Fitting a Nanobody to a Zinc-Responsive Transcriptional Regulator

The surface this nanobody covers is mostly helical: a patch of aromatic and aliphatic side chains, a short loop beside it, and several charged residues nearby. It belongs to a zinc-responsive transcriptional regulator from Pirellulaceae, and the sequence here may be just one domain. Every structure and effect comes from a computer model's view of the interface, with nothing measured in a lab.

The target is: MSVDERQAKPRFIDMLRVGEAADFLGVCKETLRNWDRSGKLVPKRNPVTGYRYYKQEDLERFFKKVVEERGDA

The starting nanobody is: QVQLQESGGGLVQPGGSLRLSCTASESISYLPAMGWYRQISGKERELVARIANVDPDPDYSDSVKGRFTITRDNTKNTVYLQMNSLKRGDTAVYYCNAQSLSRSIYRKIWGQGTQVTVSS

Structure prediction before any mutation:
């Protein structure tokens, strides 16, 4: 088994499905579905597969925005 | 790298309470999430409770809802798990977990684990 398998996901994940995005943010999938419905955080569609996905950079931007608005930073 | 230090485990009777603490070596305001997992002997590690910075409502496993409460104190860089109405089935090693994002590198960081034993 390669040492490269021990720790990290690839550094640049282009597309995260709903379950992966939920794990990234630390929320359950139902939370993401609610945010999709309300327009708070909306996924894109993969043009080849049709599946919903999120870009990691959009999740990072969302996270930073929420933290800044809360004033914890 | 973020380091996690757990405390508060121990031996308790059924119906009793314990409070676990997990202190991070860096500000938890910049961590996407922190939480607790447990490993019951002979089983896979499972989520117990998780709180995300982007969502103030914690995520609990069904087996602990109404009995356990996770809270976050950003000023102390600490996450707590209040465990009430403990049952023998809650006996496990409890692990603190943090999700870290540094320079677009996402990682899960784990504590060493603390034993909780519920026994009469």
């Amino acid at each position: 088994m390669s040492v490269d398998e021990r720790q990290a996901k690839p550094r640049f994940i282009d597309m995260l499905r709903v379950g992966e995005a939920a794990d990234f943010l630390g929320v359950c999938k139902e939370t993401l579905r609610n945010w999709d419905r309300s327009g708070k955080l909306v996924p894109k569609r993969n043009p080849v597969t049709g599946y919903r996905y999120y870009k990691q950079e959009d999740l990072e931007r969302f996270f930073k925005k929420v933290v800044e608005e809360r004033g914890d930073a | 790298q973020v380091q996690l230090q757990e405390s508060g485990g121990g031996l308790v009777q059924p119906g009793g309470s314990l409070r676990l603490s997990c202190t991070a070596s860096e500000s938890i305001s910049y961590l996407p999430a922190m939480g607790w997992y447990r490993q019951i002997s002979g089983k896979e590690r499972e989520l117990v409770a998780r709180i995300a910075n982007v969502d103030p409502d914690p995520d609990y496993s069904d087996s602990v809802k109404g009995r356990f409460t996770i809270t976050r104190d950003n000023t102390k860089n600490t996450v707590y798990l209040q465990m009430n109405s403990l049952k023998r089935g809650d006996t496990a090693v409890y692990y603190c977990n943090a999700q870290s994002l540094s320079r677009s590198i996402y990682r899960k960081i784990w504590g060493q684990g603390t034993q909780v034993t519920v026994s009469s």

Numbering runs sequentially along each chain and follows no antibody scheme. At the start, the binder's Pro32 in CDR1 and Val54 in CDR2 meet the hydrophobic patch around the target's Phe63, while Leu101 and Tyr106 in CDR3 rest on the target's Phe24. The binder's Arg50 and Lys108 form salt bridges with the target's Asp23. Each candidate is built on, and compared with, the best design so far, called the reference.

What does S104T, an extra methyl group in CDR3, do? The predicted effect is negative. Ser104 hydrogen-bonds to the target's Glu60 and, through its backbone, to Gln56, whereas the threonine version cannot be placed reliably. Since the hydroxyl survives, the added branch may be the trouble.

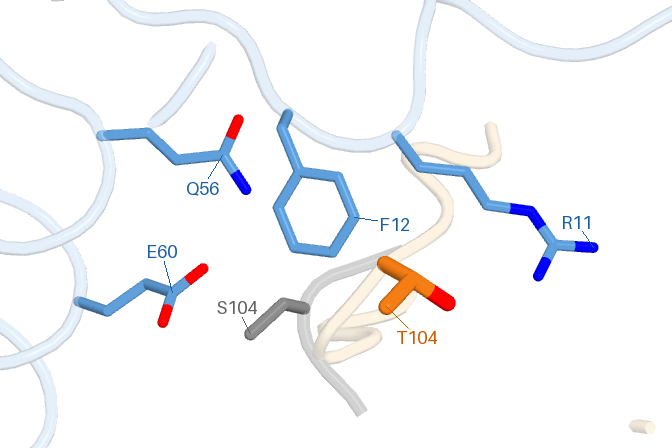
S104T is overlaid on the earlier pose near target Arg11, Phe12, Gln56 and Glu60, with the old side chain gray, the new one orange and target residues blue. In every panel, a dashed line is a polar contact in that particular model; the text follows the consensus of the predictions, so the two can differ.

How about A52V in CDR2? It is predicted to diminish binding. Ala52 lies against the target's Gly26, and valine leaves the binding mode uncertain. A glycine lets a partner come very close to the backbone, so there is probably little room for more bulk.

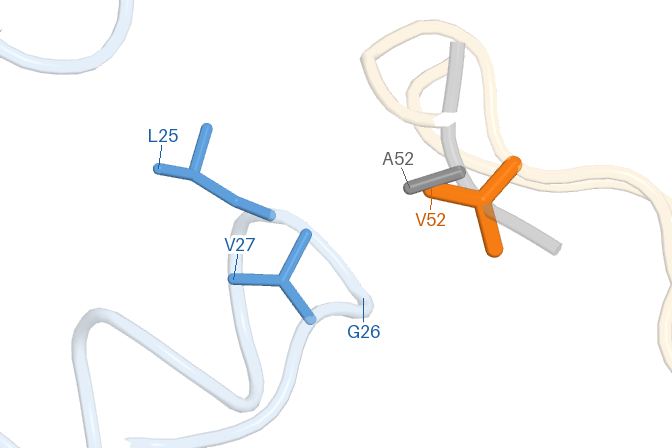
A52V is shown beside target Leu25, Gly26 and Val27.

What if S104E puts a charge into CDR3? The predicted effect is negative, and the starting design remains the reference. No trustworthy complex emerges. A hydroxyl that bonded to the target's Glu60 has become a carboxylate, which would plausibly repel it.

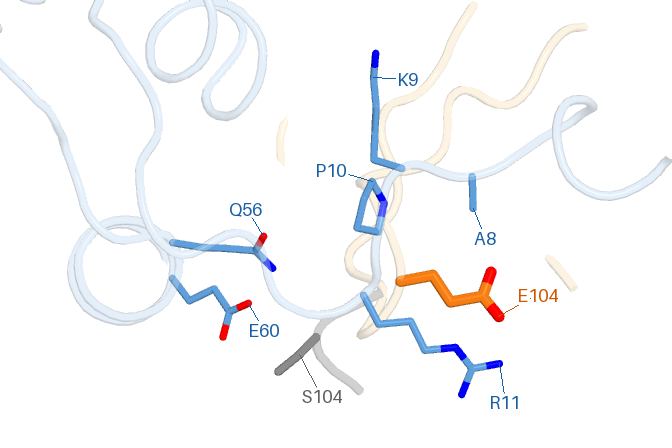
S104E is overlaid on the earlier pose, with target Ala8, Lys9, Pro10, Arg11, Gln56 and Glu60.

And if Y106L removes an aromatic ring from CDR3? This mutation is predicted to boost binding, and the candidate becomes the reference. Tyr106 hydrogen-bonds to the side chain and backbone of the target's Asp23 and touches Phe24; leucine simply nestles against both residues. Elsewhere, the binder's Pro32 reaches target Phe24 and its Leu101 reaches target Leu16 and Gln56, while its Arg50 and Gln99 give up hydrogen bonds to the target's backbone. The added packing seems to outweigh the polar losses.

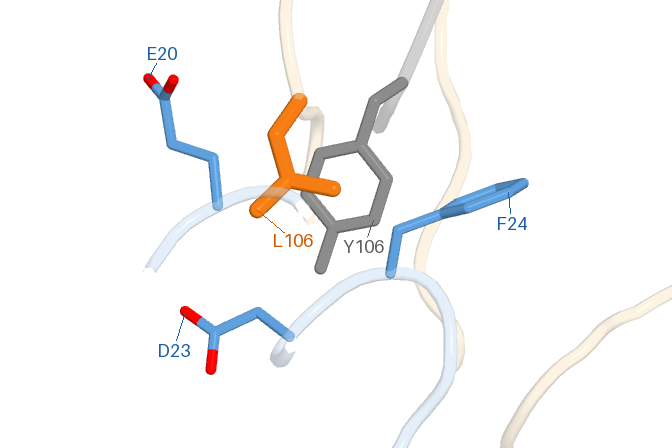
Y106L is shown with the old binder overlaid on the new pose, near target Glu20, Asp23 and Phe24.

How does R50Y in CDR2 fare? Its predicted effect is negative. In this reference Arg50 leans on the target's Gly26, and with tyrosine the model finds no dependable arrangement. A rigid ring may fit the loop less well, or the positive charge may be missed near the target's Asp23.

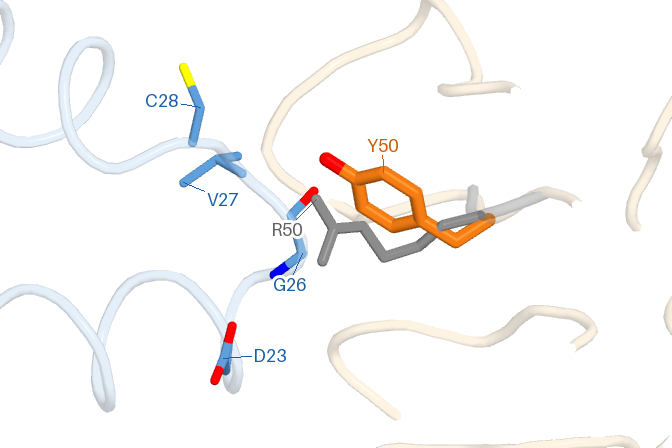
R50Y is overlaid on the earlier pose beside target Asp23, Gly26, Val27 and Cys28.

What follows from L101V, which trims one carbon from CDR3? It is predicted to diminish binding sharply. Leu101 contacts the target's Leu16, Phe24 and Gln56, and its backbone hydrogen-bonds to Gln56. The valine candidate has no reliable placement, perhaps because the shorter side chain cannot span those partners.

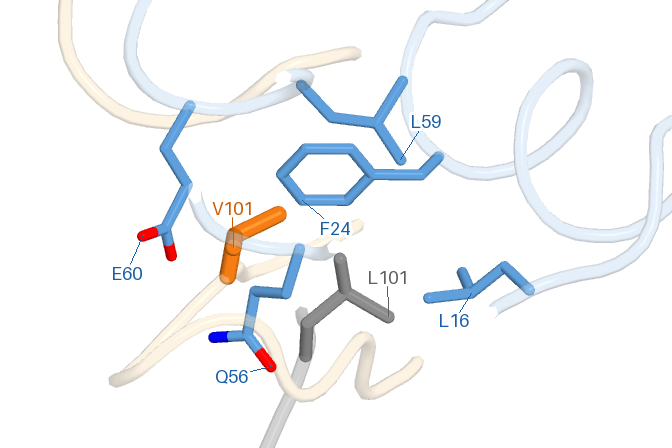
L101V is overlaid on the earlier pose among target Leu16, Phe24, Gln56, Leu59 and Glu60.

What happens when R50L+N53I+L101Y changes CDR2 and CDR3 together? The predicted effect is strongly negative. In the reference, Arg50 touches target Gly26, Asn53 touches target Phe63 and Val67, and Leu101 holds the contacts just described. The new complex is too uncertain to read, and no single mutation can be blamed.

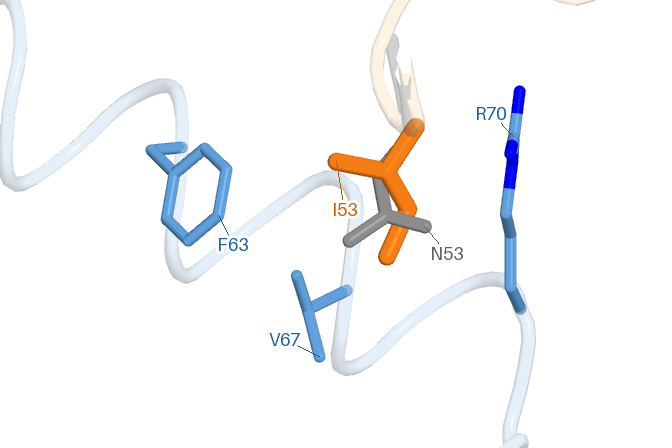
N53I is shown with target Phe63, Val67 and Arg70.

What about a positive charge in CDR3, through L106R? This is predicted to diminish binding greatly. Leu106 sits against the target's Asp23 and Phe24. You might expect arginine to pair with the aspartate, but no convincing pose appears. A charged group may be a poor cover for the neighbouring phenyl ring.

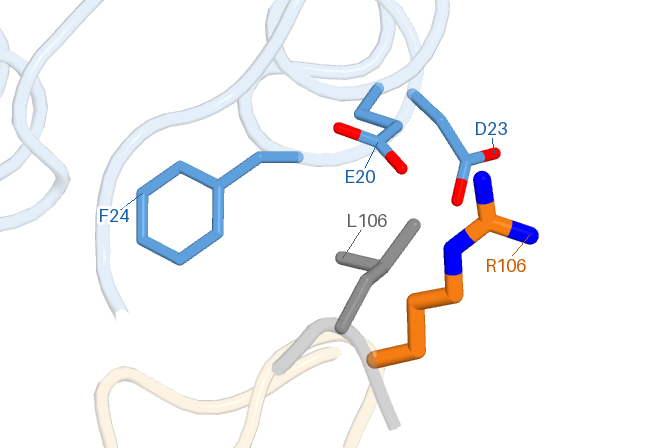
L106R is shown near target Glu20, Asp23 and Phe24.

Turning to CDR1, what does P32L bring? The predicted effect is positive, and the mutation joins Y106L in the reference. Proline touches the target's Phe24, Leu25 and Phe63, while leucine keeps just the phenylalanines. Nearby, the binder's Ser29 now meets target Asp72, and its Tyr30 meets target Val67 and hydrogen-bonds to the Asp72 backbone. Removing proline's backbone constraint may let the loop settle against more of the target.

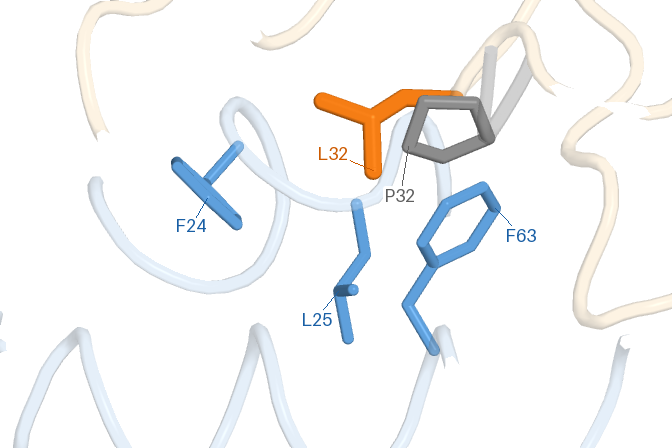
P32L is shown with target Phe24, Leu25 and Phe63.

What comes of D59N, which removes a charge from CDR2? The predicted effect is about neutral, so the reference stays. Asp59 rests on the target's Cys28, which asparagine only grazes. That contact appears to count for little.

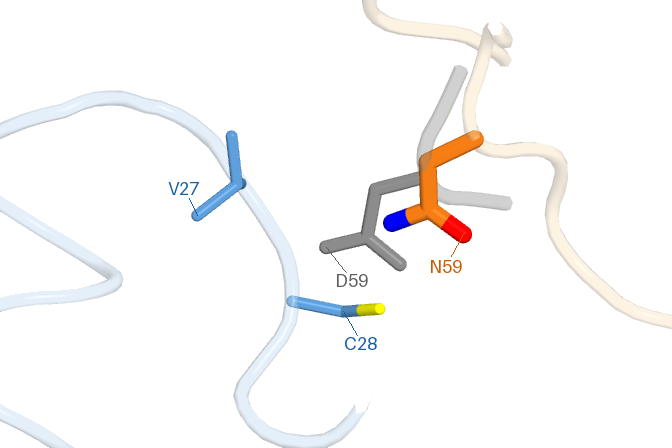
D59N is shown beside target Val27 and Cys28.

How would you rate N53S+I105V+L106E, spread over CDR2 and CDR3? Together they are predicted to diminish binding. Ser53 keeps the contact with target Phe63 and its backbone bond to target Arg70, but lacks asparagine's side-chain bond to that arginine. Binder position 105 has no lasting contact either way, and Glu106 loses leucine's hold on target Phe24. The binder's Leu101 and Arg107 gain packing, while CDR1 lets go of target Asp72 and Ala73. Any of these losses could contribute.

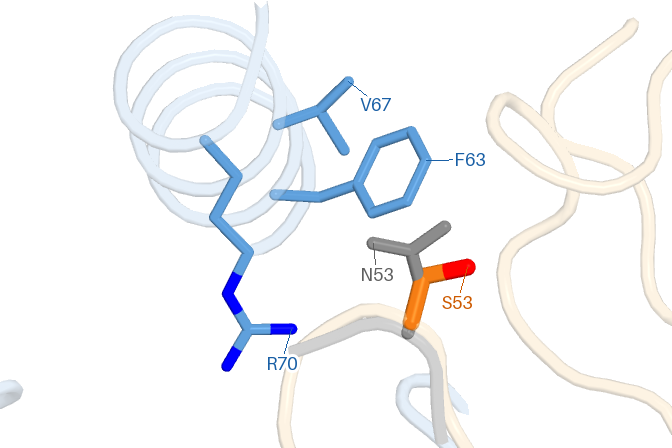
N53S is shown with target Phe63, Val67 and Arg70.

What does Q99F do in CDR3? It has a large negative predicted effect. Gln99 hydrogen-bonds to the target's backbone at Asp23 and Phe24, and the mutant cannot be positioned with confidence. Phenylalanine's side chain is bulkier and cannot make those bonds, which likely explains the result.

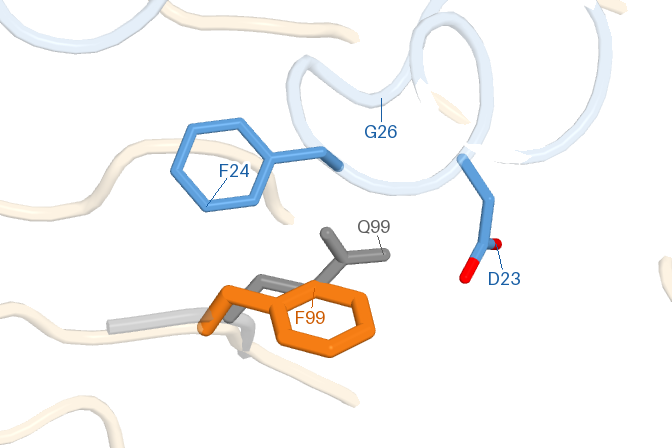
Q99F is overlaid on the earlier pose near target Asp23, Phe24 and Gly26.

And L32W+A52K+R103Y, with one mutation in each CDR? The combination is predicted to diminish binding severely, and leaves no credible pose. In the reference, Leu32 lies on target Phe24 and Phe63, Ala52 lies on target Gly26, and Arg103 has no stable partner. Crowding at binder position 52 would agree with A52V, though the three mutations cannot be separated.

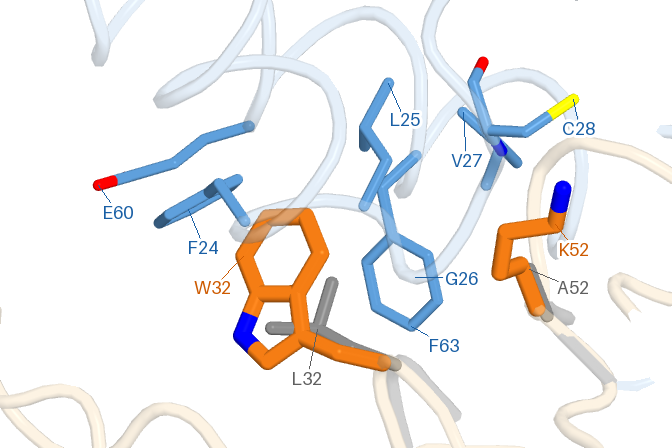
L32W+A52K is overlaid on the earlier pose, with target Phe24, Leu25, Gly26, Val27, Cys28, Glu60 and Phe63.

Where does L101I+S102R+L106Y, all within CDR3, take us? It is predicted to boost binding and becomes the reference. Ile101 keeps leucine's contacts with target Phe24 and Glu60 and adds Phe63. Binder position 102 makes no persistent contact before or after, and the restored Tyr106 touches target Phe24 as leucine did. The binder's Ser29 leaves target Asp72, and its framework Arg72 no longer sits near the like charge of target Arg70. Broader packing and less repulsion may both help, but no one mutation earns the credit. Notice that the earlier Y106L is undone here: a substitution that helps in one setting can be dispensable in another.

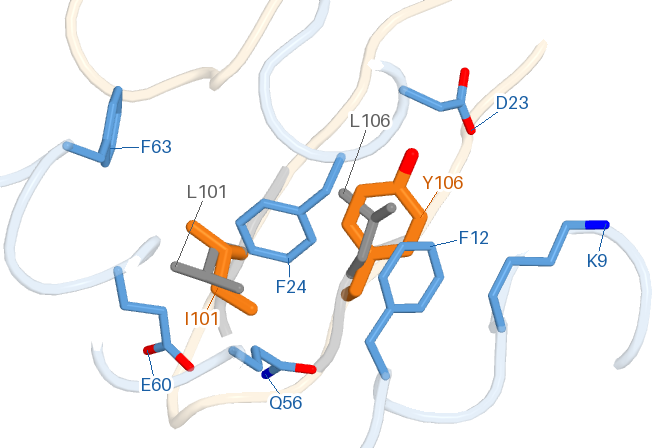
L101I+L106Y is shown with the old binder overlaid on the new pose, among target Lys9, Phe12, Asp23, Phe24, Gln56, Glu60 and Phe63.

What if N53G removes a CDR2 side chain altogether? The predicted effect is strongly negative. Asn53 presses on the target's Phe63 and hydrogen-bonds to Arg70, while glycine offers only a backbone bond to that arginine. The binder's Ile101 loses Phe63 too, suggesting that the asparagine helps organize the packing around this ring.

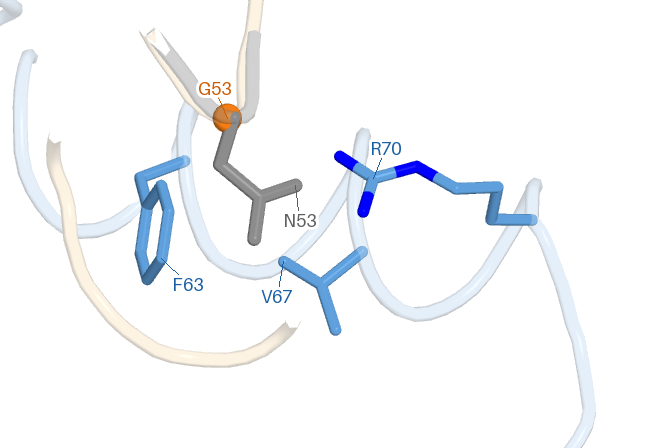
N53G is shown with target Phe63, Val67 and Arg70.

How does I101L+Y106F+K108H in CDR3 compare? Its predicted effect is negative, and the reference stands. Leu101 keeps target Phe24 and Glu60 but drops Phe63. Phe106 touches target Asp23 as well as Phe24, and His108 makes a hydrogen bond to Asp23 where lysine made a salt bridge. The binder's Asp55 and Gln99 lose hydrogen bonds to target Thr31 and the Phe24 backbone, respectively, and its Arg72 again approaches target Arg70. The cost may be shared among these changes.

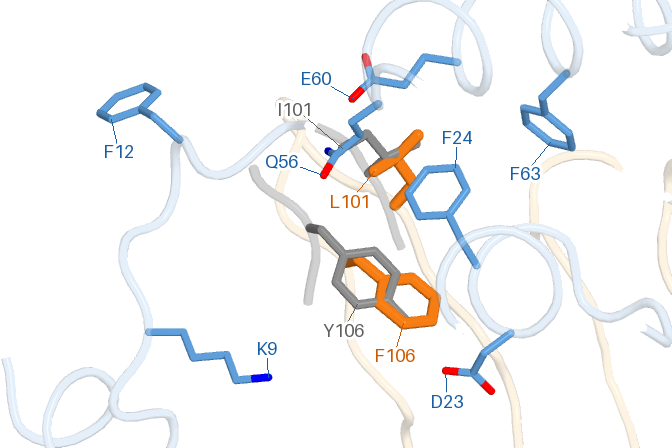
I101L+Y106F is shown among target Lys9, Phe12, Asp23, Phe24, Gln56, Glu60 and Phe63.

The best design overall therefore carries P32L+L101I+S102R, with Tyr106 as it began. Its predicted binding is far better than that of the start, although the modelled interface is only moderately confident.

Its sequence is: QVQLQESGGGLVQPGGSLRLSCTASESISYLLAMGWYRQISGKERELVARIANVDPDPDYSDSVKGRFTITRDNTKNTVYLQMNSLKRGDTAVYYCNAQSIRRSIYRKIWGQGTQVTVSS

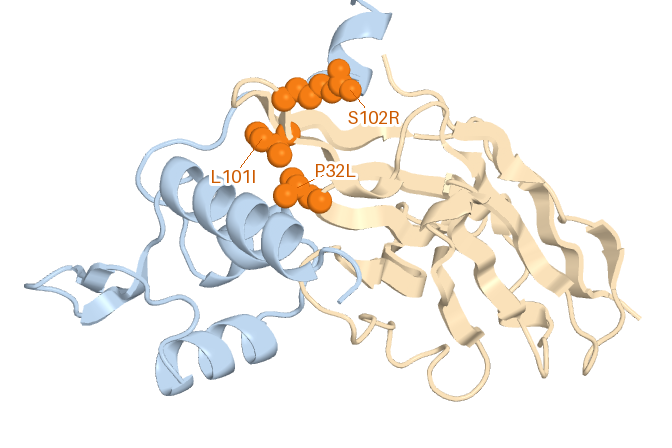
The whole final complex is shown with the target pale blue, the binder pale orange and the side chains that differ from the start as orange spheres.

So what does this target want? The predictions favor medium-sized hydrophobic side chains over its Phe24 and Phe63: leucine at binder position 32, isoleucine or leucine at 101, and tyrosine or leucine at 106. The binder's Val54, never varied, extends that cover to target Trp35, Phe62 and Val66, with its neighbour Asp55 bonding to target Thr31.

Around this core they favor matched polar partners. The binder's Arg50 and Lys108 pair with target Asp23, its Gln99 bonds to the target's backbone, its Asn53 to target Arg70, and its Ser104 to target Gln56 and Glu60. Opposite target Gly26, the small Ala52 is preferred.

They argue against a charge at binder position 106, valine at 101, glycine at 53, threonine or glutamate at 104, added bulk at 52, and aromatic rings at 50 or 99. Preferences seen only in combined mutations, such as isoleucine over leucine at 101 or the cost of glutamate at 106, remain tentative.